# Mutating a minibinder against a GP-PDE domain-containing protein

The target is a GP-PDE domain-containing protein from Oscillospiraceae.

Target sequence: MIFKRYGLIAHRGLHDRARGVPENSLPAFECAVAGGYAIELDIHLTKDGQAVVFHDDTLMRMTGKSGNIKDRTYAELQTLALDGTNCRIPLFQDVLTYVGGRVPLLIELKNKGFPGALEQTFIRLIRGYRGPYIVESFNPLTIWWLRRHAPQIIRGQLACMEYDGMRPGLRTFILSRMLFNCIARPHFISYRLSDITERLSKKCRRQRIPLLCWTVRQKDEFDKARRLCDGAIFEQIRPTLRSF

Starting binder: MDKEDVFVLLYIVIQYLDSIEDGDNIEEAIEKLFDSLEALFKESGLSDDSDAEILFRKIKAAARSN

In silico complex, binder last:
């Protein structure tokens, strides 16, 4: 099954800030390929409709510039250095070409609104890609939309108990309990490791839904992931490929 | 609209209510709500001539005049 290849997933590639390898960069993806790890990466849509690989909604942390990635054109983004290095924000299609099916991809779609432009662009760009990939999103509407428009694409629901920038309430209750799963019908679940309980793990196994966790950074977390989960999205460590 | 579309509609309304409670700009929140509802109606196959779509357009026009 495709999920056997997702035991060890390099979070935003195999990045190393101290060695000048930024997250979500071509060198980080090359390092993951060299290590034989699956790659997790994040995509956004630019102002002019280009799919780019980048995690945050805002540009400050990784580029030192103010503003939101969605409000910039790709040409503007090309002028920005990633984390003080010579690396630039990649186009998604360039990353697909670069990885070339050598390792599996776990692709996060970063859309917080009603699905449309990003999801349509993703489907268009991934249509010719022959390497193994699966997709995930925190937005259950994205997962629901993918079920309707591209049901053959393996889709996963990201979730956790507390969401950055969201006040606890009805929406976070719906999201953390994944109440949209009956509609979105994800093939797998990707849940924050610290929020995974024995109950959640057993439920996923009983329902035969693969459970991925994030973000594994140290041995005790890795031991928990091996015990409760089917795959680990990791950073800061270099786990042996056969250890999961 | 089927059952799934109703749940999506409810989630869109919840997002709008959260935006208002968070103190977001009311006019922007209303515009996002209407944009999302319009997109949902197109996704669900509602025609421009349906009673629901006509009513929606009238409500949208009335909201913008205030």

Nothing here was measured: all structures and effects on binding are computed predictions.

## D5S + E43W

When D5S + E43W is applied, predicted binding weakens sharply. In the starting design, our first baseline, D5 (helix 1) and E43 (helix 2) both form salt bridges with target R148. The mutant removes both charges and has no reliable pose.

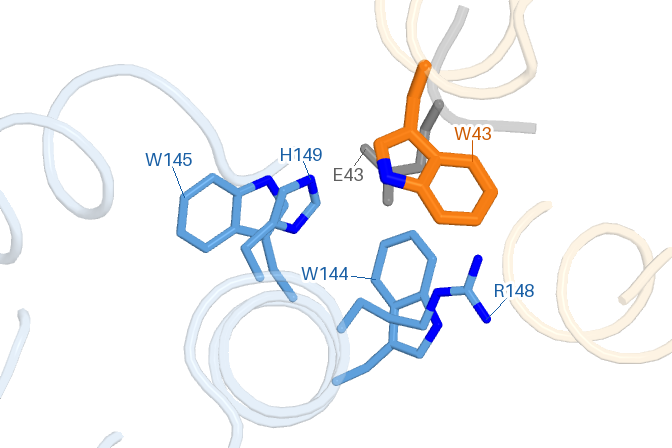
E43W near target W144, R148 and H149, with the old side chain gray, the new one orange and target residues blue. Here and below, any dashes link polar atoms that lie close in one sampled model; the text goes by what most predictions agree on, which may be fewer bonds.

## E4M + E21L

Incorporating E4M + E21L is expected to reduce affinity greatly. At opposite ends of helix 1, E4 pairs with target R147 and R148, and E21 with target R167. Hydrophobic replacements cannot form these salt bridges, perhaps explaining why the model cannot place the binder.

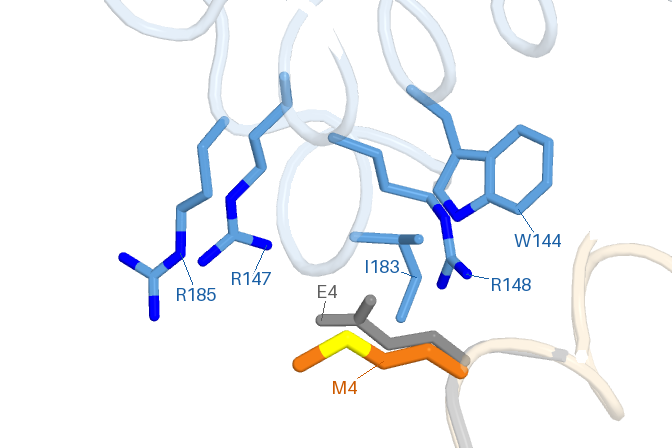
E4M near target R147, R148 and I183.

## E4F + E43Y

Against the baseline, E4F + E43Y is predicted to give a much poorer binder. Uncharged rings replace two partners of target R148, and again no trustworthy pose emerges.

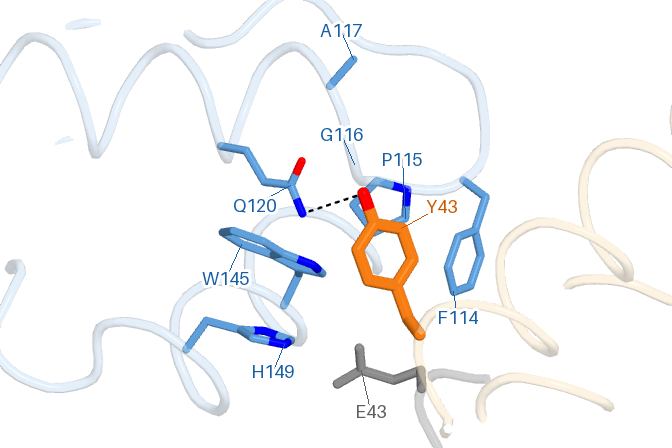
E43Y near target F114, W145 and H149.

## E4D + E21Q

With E4D + E21Q, predicted binding stays about the same. The shorter D4 still reaches target R147, though R148 loses both it and binder D2. Q21 gives up the salt bridge to target R167 but keeps the backbone hydrogen bond, so that charge seems dispensable. The baseline stands.

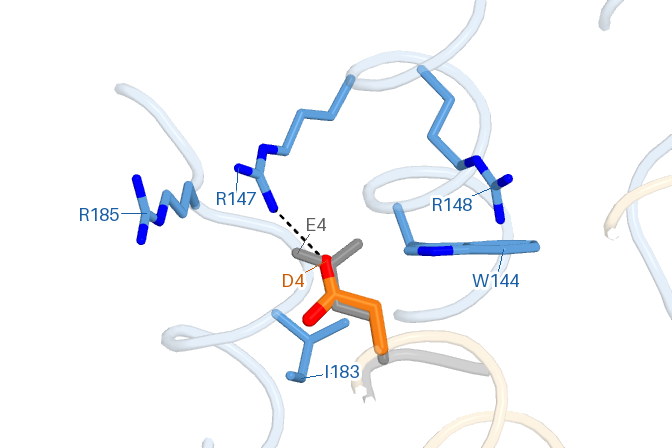
E4D near target R147, R148 and I183.

## E4I + I12V

Incorporating E4I + I12V should reduce affinity greatly. Position 4 loses its charge, while I12, which touches target F114 from helix 1, is shortened. The pose is unresolved. All three hydrophobic replacements of E4 have fared badly, suggesting a need for an acid, although none was tested alone.

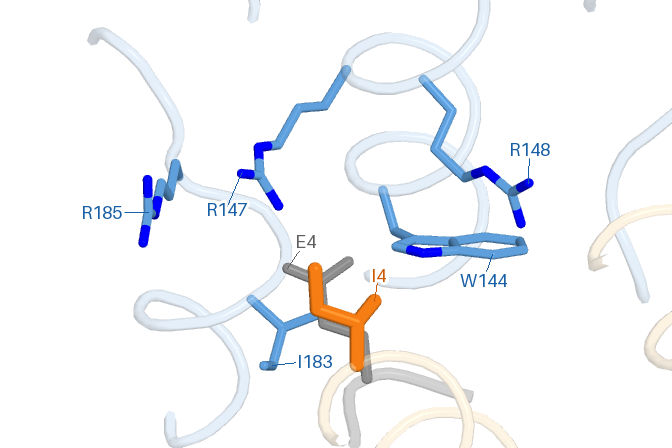
E4I near target R147, R148 and I183.

## D2E + Q15H

D2E + Q15H is predicted to make a poorer binder. On helix 1, Q15 only grazes the target, whereas H15 hydrogen-bonds to target R171 and the K112 backbone. However, the salt bridges from the binder's loop residue 2 to target R148 and from binder D18 to R171 disappear, possibly outweighing those gains.

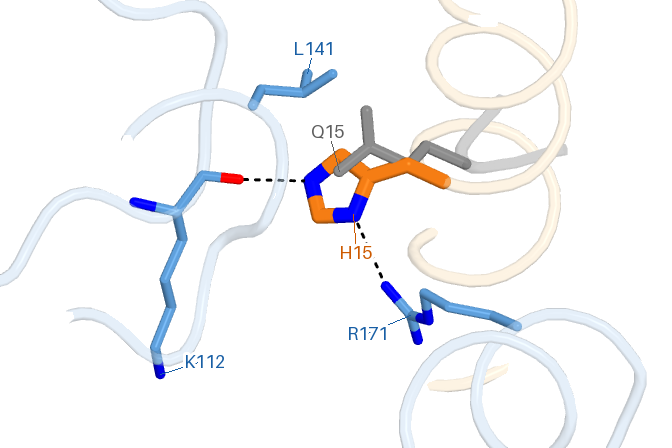
Q15H near target K112, L141 and R171.

## V8Y + Y11W

When V8Y + Y11W is applied, modelled binding weakens sharply. These helix 1 residues fill a largely hydrophobic surface: V8 meets target L141 and W144, and Y11 meets P140, L141, R171, I174, L175 and F180. Enlarging both may overcrowd it, and no dependable pose remains.

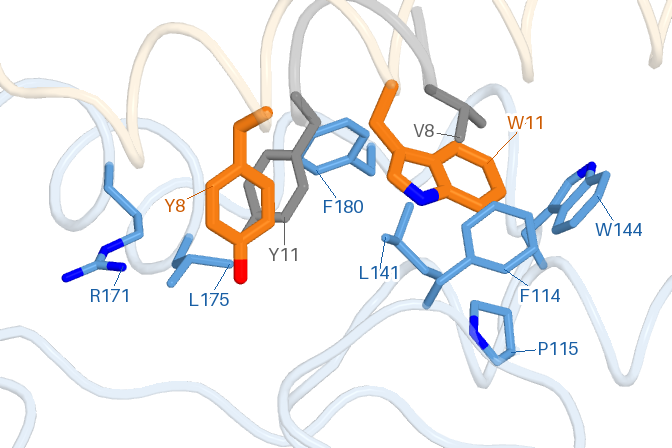
V8Y and Y11W near target L141, W144, L175 and F180.

## D18S + D22N

Incorporating D18S + D22N is expected to boost affinity. Late in helix 1, S18 still touches target R171 but loses the salt bridge. N22 trades its own bridge to target R167 for hydrogen bonds to the G165 and R167 backbone, which an amide can donate and a carboxylate cannot.

Binder Y11 also gains a hydrogen bond to R171, while binder E21 loses its salt bridge. Neutral polar groups appear to suit this region, and the mutant becomes the baseline.

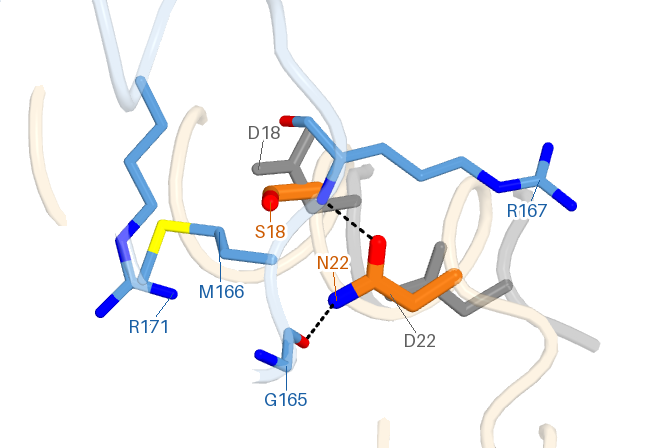
D18S and D22N near target G165, R167 and R171.

## S36N + E43Y

Against the new baseline, S36N + E43Y is predicted to bind less well. On helix 2, S36 only brushes target F114, while N36 hydrogen-bonds to its backbone. Y43 touches F114 too, but loses glutamate's salt bridge to target R148 and hydrogen bond to H149. A new hydrogen bond to R148 may be a poor substitute.

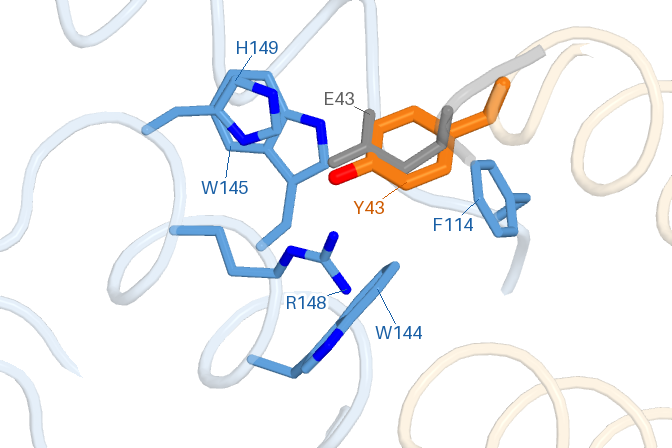
E43Y near target F114, W144, R148 and H149.

## F7M + A39T

With F7M + A39T, predicted binding weakens greatly. On helix 1, M7 extends phenylalanine's contact with target I183 to F180 and C182. On helix 2, T39 meets target F114 as alanine did. Binder E4 loses its bridge to R148, and binder E43 some contact with H149, but these changes hardly explain so large a drop.

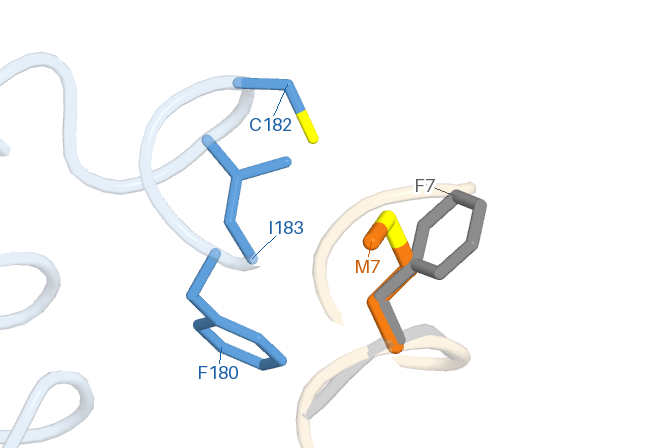
F7M near target F180, C182 and I183.

## D5E + A52K

Incorporating D5E + A52K should boost affinity. E5 keeps the salt bridge to target R148, and its extra methylene lets it lie against target W144. Position 52, on helix 3, makes no lasting target contact before or after. E5 is the more visible explanation, but the two are not separated. Both enter the baseline.

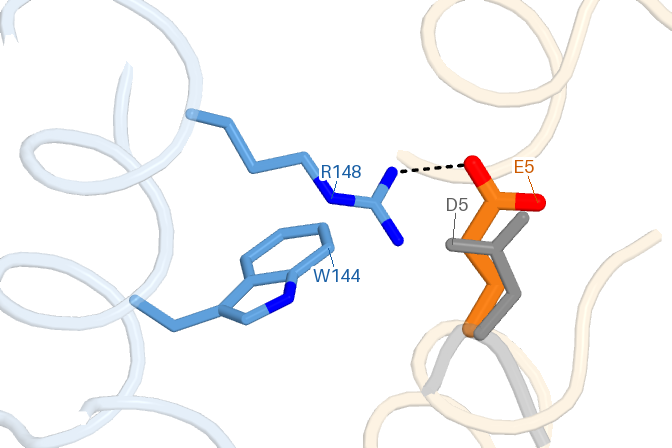
D5E near target W144 and R148.

## S19D + E43Y

S19D + E43Y is predicted to make a far poorer binder, with no settled pose. S19, on helix 1, has no stable target contact, whereas E43 touches target W144 and hydrogen-bonds to H149. Every mutant with an aromatic residue at 43 has lost ground, suggesting that glutamate fits better.

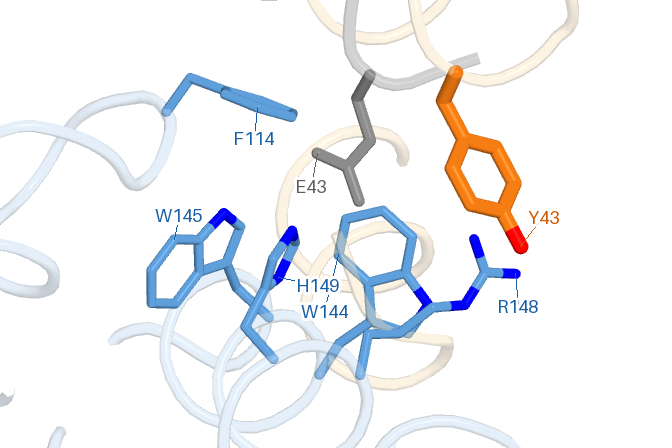
E43Y near target W144, R148 and H149, with the mutant laid onto the earlier design's pose.

## E5D + S18D

When E5D + S18D restores two starting residues, predicted binding weakens. D5 keeps its bridge to target R148 but leaves W144. D18 regains its bridge to target R171, yet binder N22 loses both backbone hydrogen bonds. An extra salt bridge need not help if neighboring contacts suffer.

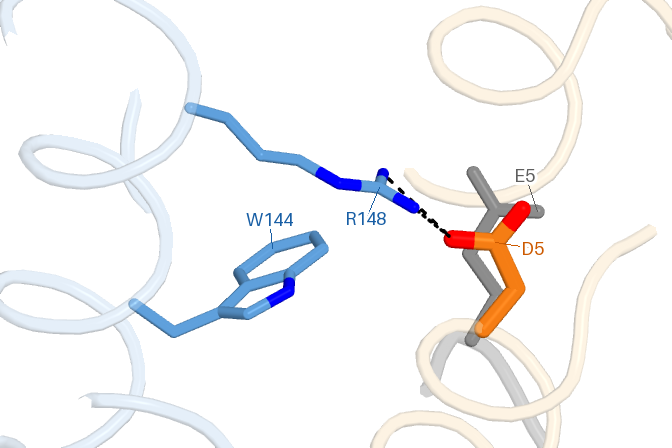
E5D near target W144 and R148.

## F7N + A39H

Incorporating F7N + A39H is expected to reduce affinity greatly. Both positions keep their target partners, I183 and F114 respectively, while binder Q15 loses a hydrogen bond to the target K112 backbone. Polar side chains may be poorly suited to these two hydrophobic partners.

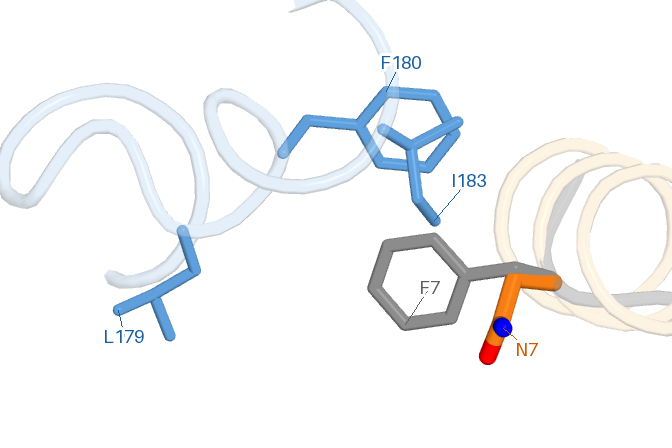
F7N near target L179, F180 and I183.

## F7L + K32F + S36N + E53M

Against the baseline, F7L + K32F + S36N + E53M is predicted to give a better binder. L7 retains hydrophobic contact with target I183. On helix 2, F32 reaches target G113, where lysine had no steady contact, and N36 both touches target F114 and hydrogen-bonds to its backbone. Binder V8 replaces I12 against F114. Position 53, on helix 3, stays out of contact.

A better grip on this target loop may explain the gain, but no mutation is isolated, and S36N also appeared in a losing mutant. All four join the baseline.

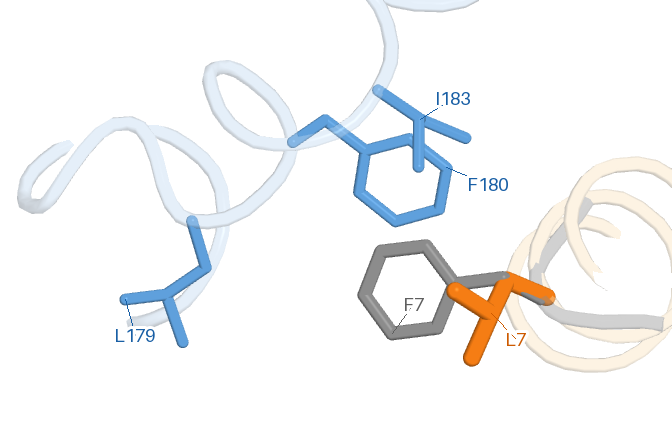
F7L near target L179, F180 and I183.

## L7I + V8D + E21I + A39L

With L7I + V8D + E21I + A39L, predicted binding weakens sharply and no credible pose is found. V8D puts a charge where valine meets target F114, L141 and W144, a plausible culprit. However, the other mutations also alter residues facing target I183, R167 and F114.

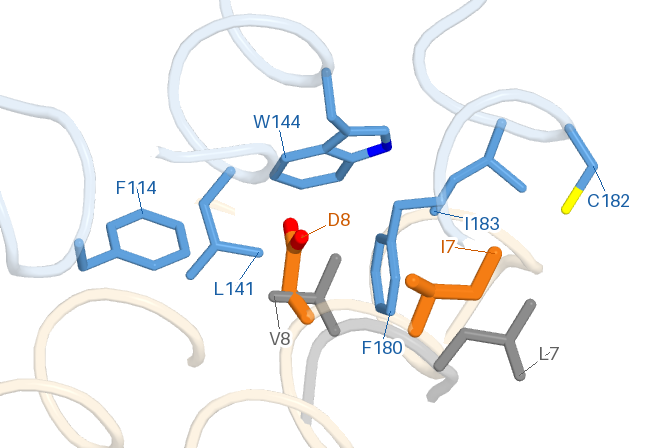
V8D and L7I near target L141, W144 and I183, with the mutant laid onto the earlier design's pose.

## What this target wants

The best design carries D5E + F7L + D18S + D22N + K32F + S36N + A52K + E53M. It is predicted to bind far better than the start, with a confidently modelled interface.

Final binder: MDKEEVLVLLYIVIQYLSSIENGDNIEEAIEFLFDNLEALFKESGLSDDSDKMILFRKIKAAARSN

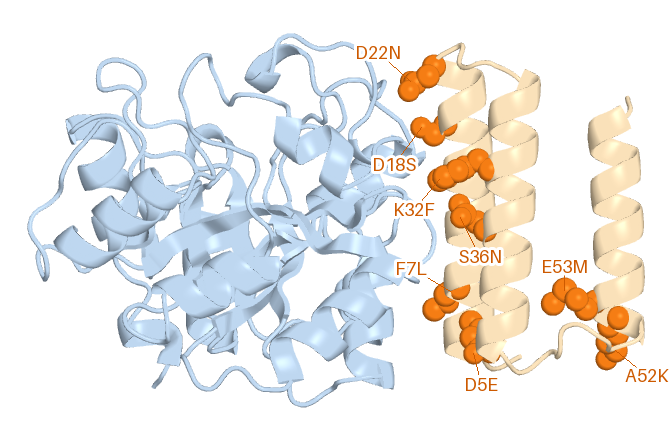
The final complex, with the target pale blue, the binder pale orange and side chains that differ from the start as orange spheres.

The predictions favor acids at binder positions 2, 4 and 5, facing target R147 and R148, with glutamate at 5 also reaching W144. The hydrophobic center uses binder L7, V8, Y11 and I14 against target L141, W144, I174, F180 and I183. Further along, the neutral pair S18 and N22 is favored near target R171 and the G165–R167 loop. On helix 2, binder F32, N36, A39 and L40 cover target G113 and F114, while E43 hydrogen-bonds to H149.

Because mutations always came in groups, the warnings are inferences. The predictions argue against hydrophobic residues at 4 or 21, aromatics at 43, bulk or charge at 8, tryptophan at 11, and enlarging A39.